A tryptophan on one helix of the DUF86 domain-containing protein from Ferrimicrobium acidiphilum is the landmark of this binding site. The site spans mainly two helical stretches, which also present an isoleucine, a proline and several charged side chains. The binder was a nanobody (VHH) of 113 residues, and each round tried one replacement on the parent, meaning the best design up to that point. Every structure and outcome here came from computed predictions of the interface, and no affinity was measured.

Target sequence: MTQHSDLLYLTYIDEAAKGIEDTVIKQGRSSLNDALIRDATMYRLQTLAESSQRLSAAFREEHADIPWRQLAGFRNQLAHGYLDVDLDIVWSIIEHDLPVLVERVRTELTLQKEHTVTEGDGPTLKQ

Starting nanobody: EVQLVESGGGVVQPGGSLRLSCVASRITSRIKLMAWYRQTPGNQRDWLATISSGGTTYYADSVKGRFTVSRDNAKNTVYLQMNSLRPEDTALYYCRDQDTDYWGQGTLVTVSS

Modelled complex:
């Protein structure tokens, strides 16, 4: 039951996650001691959390095992100033929660690409 | 402080397979994000693969499709299954705890005819 606007926000989540994967996931927790990596990571997490809150209710209900309430709480913490956010909490989200969300997002993006091609909505989208 | 011990390295012919193990001890909680690296003489350690506490995997392009990382959380052990080995895979292989930055001492893999 993915709405057209869900594809946009799923894409934003995926792109933010790739940035975190290429830095923090690859380099480990100590990479967050680098101010440039830390600031970029916090921005990406804010984008990801905000985008997750804009996914349709139908999508969130279909994927109820994702902890949407915890994501909303984290989004609210970031909105109050990410400089006050505990890096232990940030690391826990990146190490534990993010991979689960990203797997579901990437699975759904793959399915929607296949449905778009099947509906004959345009040229072949294989890349 | 976490302590990591790799094992399973050895000599294998090109096209062969090896399975490396990394056992973690001295931990106060379950192992979290764990990674495999390798190093050839005179070079920096190259990242190969990472596995999250929940089992999500990440791979460098150079090994994707040939190497598989997995874990057994009950044993605090991470594995690297290496298939279709090539001479350029010859290296010292390390596991790393991405949470604490501790490294194992490494296990040597030699791919030679």
């Amino acid at each position: 039951m993915t709405q057209h606007s869900d594809l946009l926000y799923l894409t934003y989540i995926d792109e933010a996650a790739k940035g975190i994967e290429d830095t923090v996931i690859k380099q480990g927790r100590s990479s967050l001691n680098d101010a440039l990596i830390r600031d970029a990571t916090m921005y990406r997490l804010q984008t990801l959390a905000e985008s997750s809150q804009r996914l349709s209710a139908a999508f969130r209900e279909e994927h109820a095992d994702i902890p949407w309430r915890q994501l909303a709480g984290f989004r609210n913490q970031l909105a109050h100033g990410y400089l006050d956010v505990d890096l232990d909490i940030v690391w826990s989200i990146i190490e534990h929660d993010l991979p689960v969300l990203v797997e579901r997002v990437r699975t759904e993006l793959t399915l929607q690409k296949e449905h778009t091609v099947t509906e004959g909505d345009g040229p072949t989208l294989k890349q | 402080e976490v302590q990591l011990v790799e094992s399973g390295g050895g000599v294998v012919q090109p096209g062969g397979s090896l399975r490396l193990s990394c056992v973690a001890s001295r931990i106060t909680s379950r192992i979290k994000l764990m990674a495999w690296y390798r190093q050839t003489p005179g070079n920096q350690r190259d990242w190969l693969a990472t596995i999250s506490s929940g089992g999500t995997t990440y791979y460098a392009d150079s090994v994707k499709g040939r190497f598989t990382v997995s874990r057994d959380n009950a044993k605090n052990t991470v594995y690297l299954q290496m298939n279709s080995l090539r001479p350029e895979d010859t290296a010292l292989y390390y596991c790393r705890d991405q949470d604490t930055d501790y490294w194992g001492q490494g296990t040597l893999v030699t791919v030679s005819s």

Residues are numbered sequentially along each chain, without an antibody numbering scheme. In the starting model, CDR1 lay against the target's I25, W91 and E95, while CDR2 reached its E21, I25, E95, P99 and E103. CDR3 met the target's W91 and the stretch from I25 to S30, and the nanobody's framework residues Y37 and W47 touched the target's K26.

Round 1 made the replacement S53N in CDR2, where the serine hydrogen-bonded to the target's E95 through both its backbone and its side chain. Predicted binding was weaker, and the starting design remained the parent. The asparagine held no stable contact with the target. Although an amide can also donate hydrogen bonds, it is bulkier than a hydroxyl and may have fitted poorly beside the glutamate.

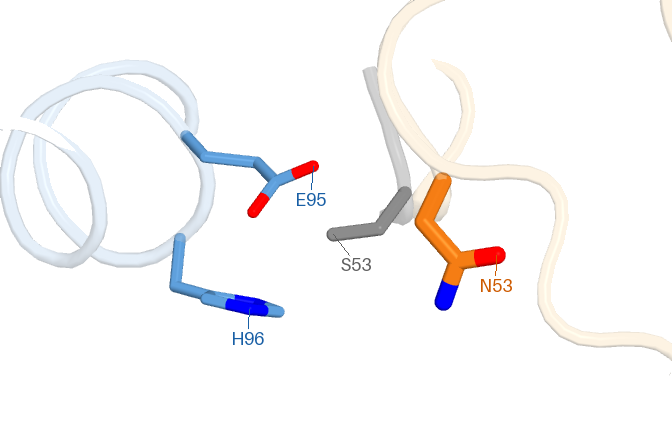
S53N near the target's E95 and H96, with the old side chain in gray, the new one in orange and target residues in blue. The close-ups each come from a single predicted structure, whose polar contacts are dashed; the description keeps to bonds found in a majority of the models.

Round 2 tried Y58F, also in CDR2, at a tyrosine that rested against the target's E21 and I25. The variant was expected to be a stronger binder and became the parent. The phenylalanine kept those contacts and also packed against the target's P99. The tyrosine's hydroxyl had made no hydrogen bond to the target, so removing it probably cost little and let the ring settle against the nonpolar surface of I25 and P99.

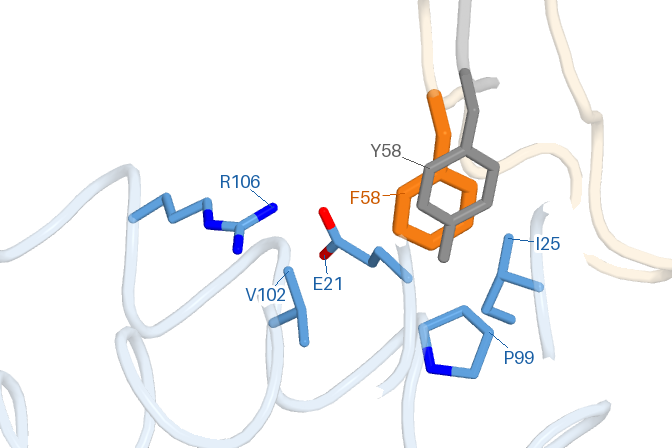
Y58F with the target's E21, I25, P99, V102 and R106.

In round 3 the replacement was R96N in CDR3, where the arginine hydrogen-bonded to the backbone of the target's Q27. By the model, this design was far less likely to bind, and it was dropped. The asparagine made no lasting contact. Nearby hydrogen bonds went as well, from the nanobody's Q98 to the backbone of the target's K26 and from its D101 to the target's S30. Asparagine was probably too short to reach Q27, and the wider losses suggested that the arginine also helped hold CDR3 in position.

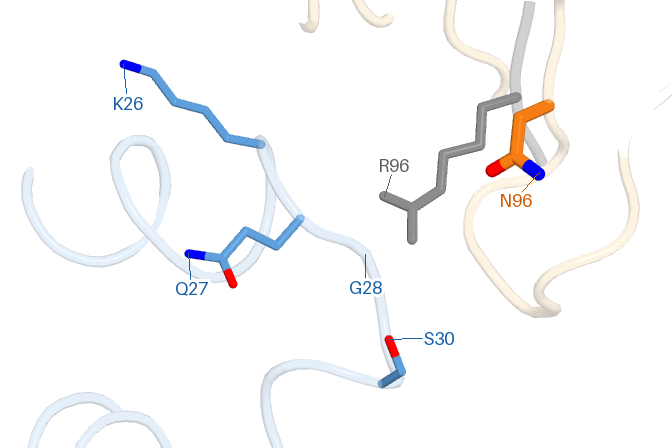
R96N beside the target's K26, Q27, G28 and S30.

Round 4 tested D99T in CDR3. The aspartate formed a salt bridge with the target's R29, and it both hydrogen-bonded to and lay against the target's W91. Predicted binding was about the same, so the parent stayed. The threonine gave up the salt bridge, kept both kinds of contact with W91 and added a hydrogen bond to the target's E95. Either the new bond made up for the loss or the salt bridge had been worth little.

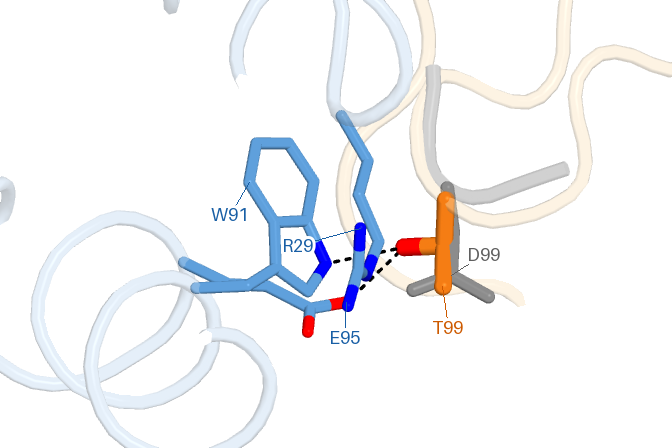
D99T among the target's R29, W91 and E95.

Round 5 returned to CDR2 with S53R. In the current parent, the serine only grazed the target's E95 and H96. The replacement was expected to hurt and was not kept. The arginine found no stable partner despite the nearby glutamate, and the nanobody's D99 now sat close to the target's E95, an unfavorable pairing of negative charges. As with asparagine, a larger side chain here may have disturbed the fit without adding a contact.

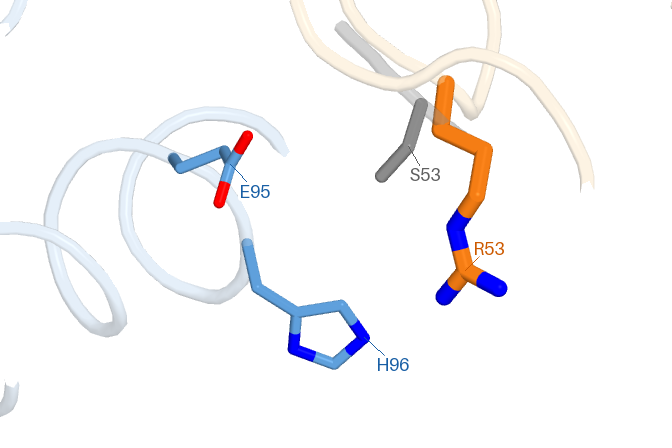
S53R near the target's E95 and H96.

Round 6 made F58M, replacing the CDR2 ring that lay against the target's E21, I25 and P99. The variant was expected to be a much weaker binder, and phenylalanine stayed. The model could not place this nanobody on the target with confidence, so no new contacts could be read. Methionine is nonpolar too, which suggested that the patch called for the flat, rigid shape of a ring as well as a greasy surface.

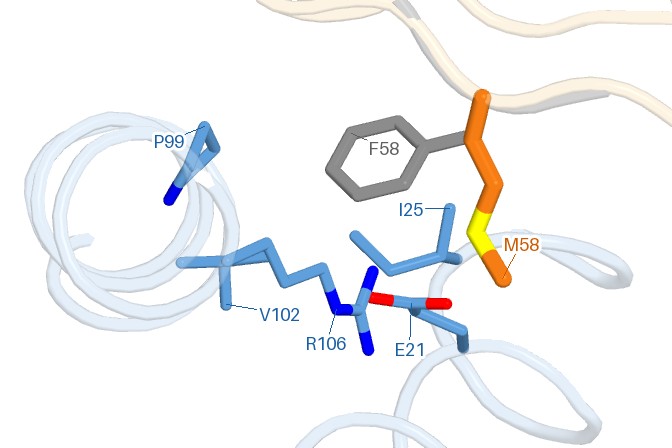
F58M overlaid on the parent's pose, with the target's E21, I25, P99, V102 and R106.

Round 7 introduced S52K in CDR2, at a serine that sat against the target's P99. Predicted binding was far weaker, and the parent was unchanged. No reliable binding pose emerged. A plausible reason was that a long, charged lysine could not be accommodated where a small residue had lain close to the target's helix.

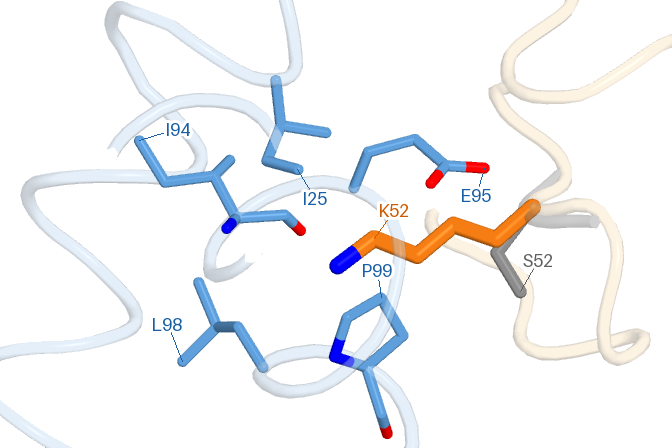
S52K overlaid on the parent's pose, with the target's I25, I94, E95, L98 and P99.

Round 8 tried I31L in CDR1, where the isoleucine had no steady contact with the target. This design was more likely to bind, by the model, and it became the parent, carrying Y58F with it. The leucine did not engage the target either, but its neighbors changed. The nanobody's R30 gained a salt bridge with the target's E95, while its K32 came near the target's R29, a like charge. Moving the side chain's branch point away from the backbone may have let CDR1 shift, with the salt bridge outweighing the repulsion. Any such effect was indirect.

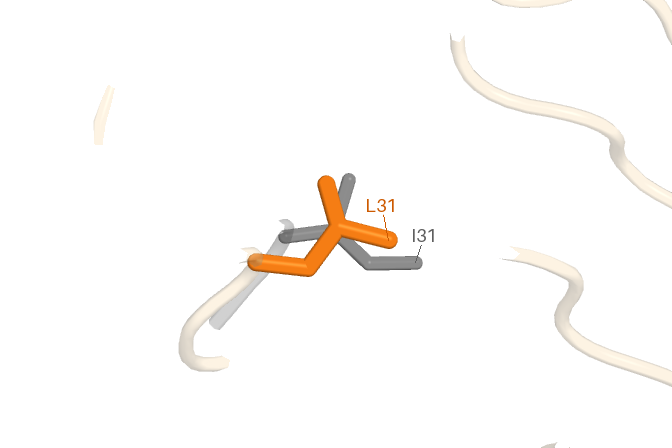
I31L, with no target residue close enough to be drawn.

In round 9 the replacement was T56M in CDR2. The threonine packed against the target's P99 and hydrogen-bonded to its E103. The change was expected to hurt greatly and was discarded. The model gave no trustworthy pose for the variant. Methionine is longer and has no hydroxyl to offer E103, so it likely lost both the close fit and the polar link.

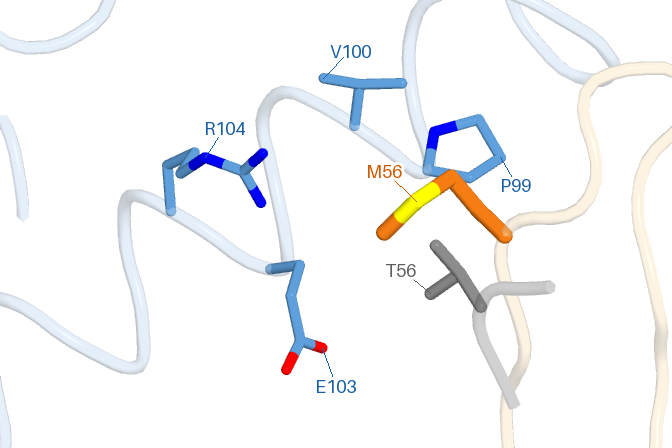
T56M with the target's P99, V100, E103 and R104.

Round 10 tested S52R, again at the CDR2 serine that rested on the target's P99. The model rated this variant far less likely to bind, and the serine was retained. As with lysine, the nanobody could not be docked confidently. Both results pointed to a shortage of room, although size and positive charge could not be separated because both replacements brought both.

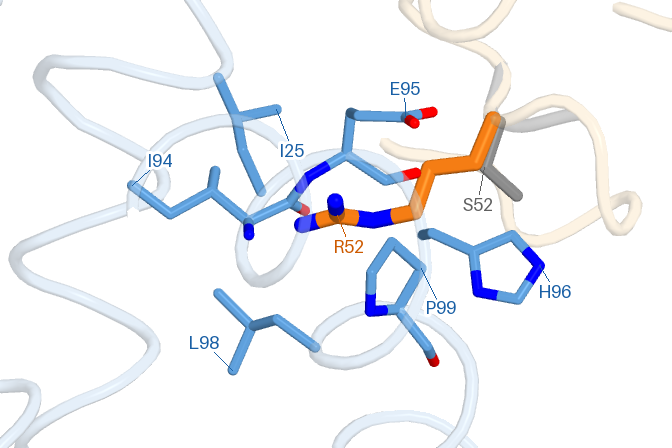
S52R overlaid on the parent's pose, with the target's I25, I94, E95, H96, L98 and P99.

Round 11 made T56I, at the CDR2 threonine that touched the target's P99 and hydrogen-bonded to its E103. Predicted binding fell by a wide margin, and the parent stood. The nanobody took up a different pose, in which the isoleucine had no consistent contact with the target. Isoleucine branches like threonine but is larger and lacks the hydroxyl, which strengthened the inference that the bond to E103 helped to fix the original pose.

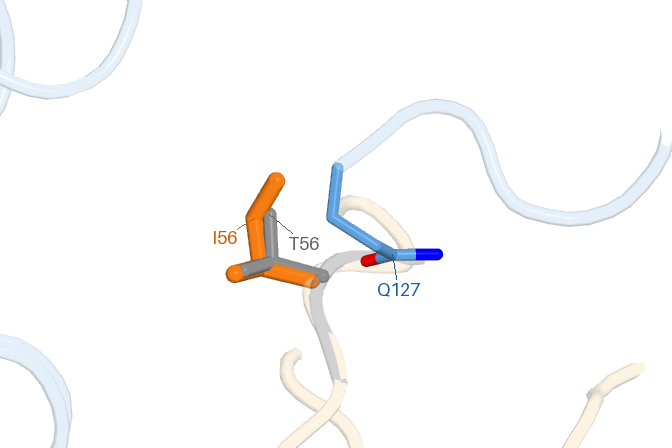
T56I with the parent laid onto the variant's pose, and the target's Q127 drawn.

Round 12 applied R96N to the parent that now included I31L, in which the CDR3 arginine still hydrogen-bonded to the backbone of the target's Q27. Once more the variant was expected to be a far weaker binder and was set aside. The asparagine held no stable contact, and the nanobody's D101 again lost its hydrogen bond to the target's S30. The like-charge approach of the nanobody's K32 to the target's R29 also disappeared, but that evidently did not compensate. The arginine's reach seemed to matter in both parents.

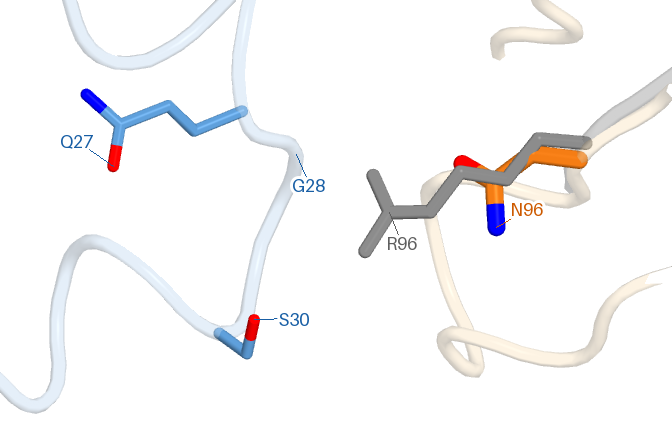
R96N beside the target's Q27, G28 and S30.

Round 13 tried D99E, lengthening the CDR3 aspartate that paired with the target's R29 and lay hydrogen-bonded against its W91. The replacement was expected neither to help nor to hurt appreciably, and aspartate stayed. The glutamate kept all of those interactions, and the nanobody's K32 was no longer close to the target's R29. Aspartate, threonine and glutamate all preserved the contacts with W91, which may explain why this position tolerated changes in length and charge.

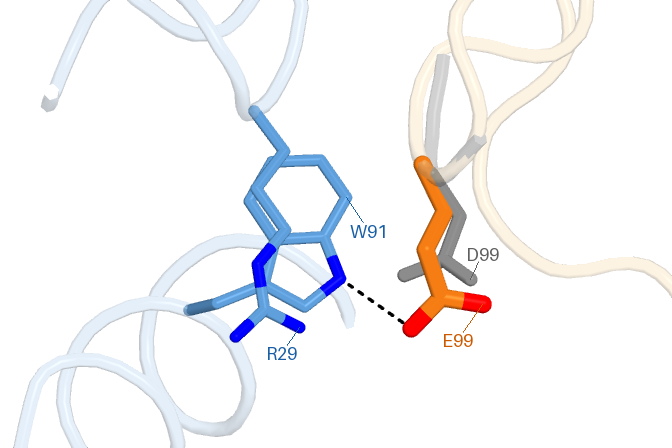
D99E with the target's R29 and W91.

Round 14 made F58Y in CDR2, restoring the original residue where phenylalanine touched the target's E21, I25 and P99. Predicted binding was much weaker, so phenylalanine was kept. The tyrosine still met E21 and I25 but lost P99, mirroring round 2. The hydroxyl probably kept the ring from seating against the proline. The contacts did not explain why this loss was larger than the earlier gain.

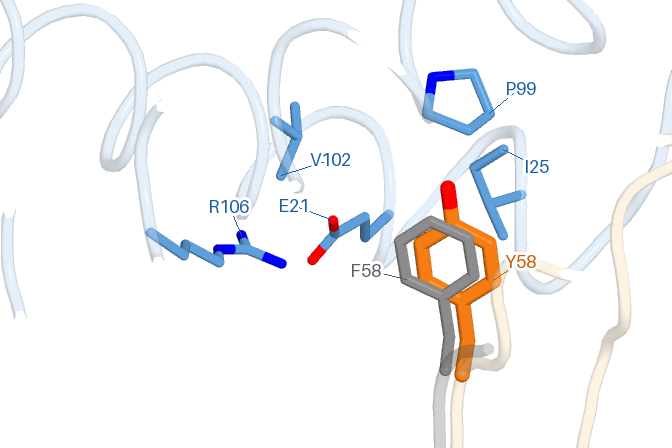
F58Y with the target's E21, I25, P99, V102 and R106.

Round 15 introduced T56D, at the CDR2 threonine lying on the target's P99 and hydrogen-bonded to its E103. By the model, binding became far less likely, and the variant was not carried forward. Its placement on the target was too uncertain to interpret. Aspartate is small and polar, but it would normally be unable to donate a hydrogen bond to E103 and would repel it. None of the replacements at this position supplied a hydroxyl, which was the simplest explanation for all of them.

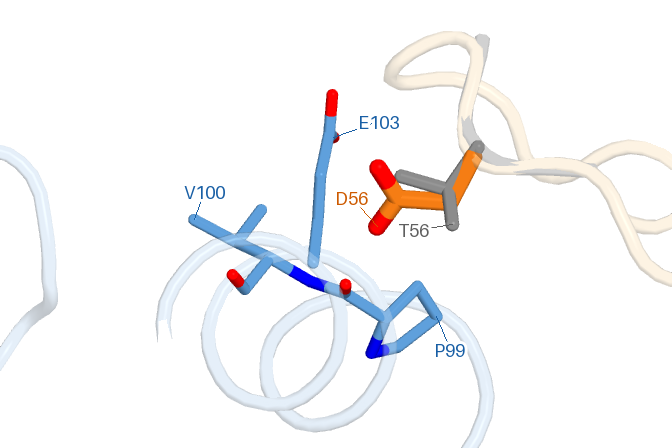
T56D overlaid on the parent's pose, with the target's P99, V100 and E103.

Round 16 tested L33I in CDR1, where the leucine packed against the target's W91 and E95. This replacement was expected to hurt badly, and the leucine remained. The model settled on no dependable pose. The two side chains are isomers, so shape was the likely cause: branching next to the backbone may have spoiled the fit against the tryptophan or altered the loop.

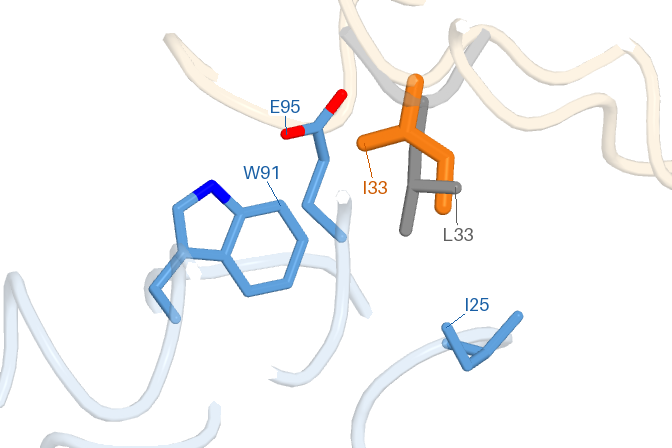
L33I with the target's I25, W91 and E95.

The best design overall was the parent from round 8, which differed from the start by Y58F and I31L. It was expected to be a far stronger binder than the starting nanobody, and its interface was predicted with confidence.

Final nanobody: EVQLVESGGGVVQPGGSLRLSCVASRITSRLKLMAWYRQTPGNQRDWLATISSGGTTFYADSVKGRFTVSRDNAKNTVYLQMNSLRPEDTALYYCRDQDTDYWGQGTLVTVSS

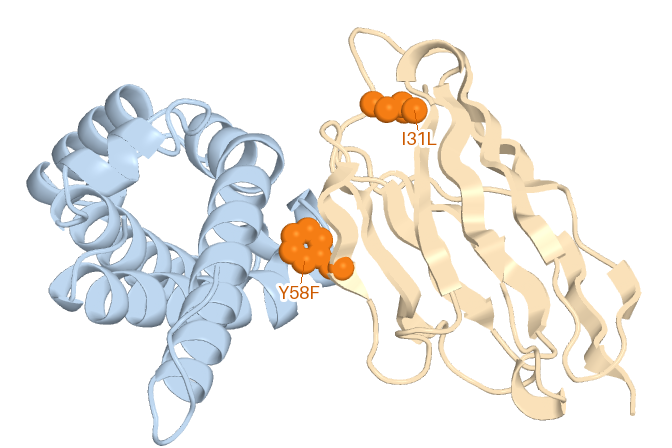
The whole final complex, with the target in pale blue, the nanobody in pale orange and the side chains that differ from the start as orange spheres.

Against this target, the predictions favored closely fitted nonpolar contacts flanked by well-placed hydrogen bonds. The target's E21, I25 and P99 were best served by phenylalanine at nanobody position 58, and its W91 and E95 by leucine at 33. Along the same helix as W91, the target's P99 and E103 suited a small serine at nanobody position 52 and a threonine, with its hydroxyl, at 56. The backbone of the target's Q27 called for the long reach of arginine at 96, amid hydrogen bonds from the nanobody's Y37, Q98 and D101, which were never varied. Leucine was preferred at nanobody position 31, possibly because it let the neighboring R30 pair with the target's E95, and position 99 accepted any of the tested polar residues, all of which kept contact with the target's W91.

The changes to avoid in the nanobody, by the same predictions, were larger side chains at 52 and 53, loss of the hydroxyl at 56 and a short side chain at 96. Even apparently conservative swaps were disfavored at the packed positions, namely tyrosine or methionine at 58 and isoleucine at 33.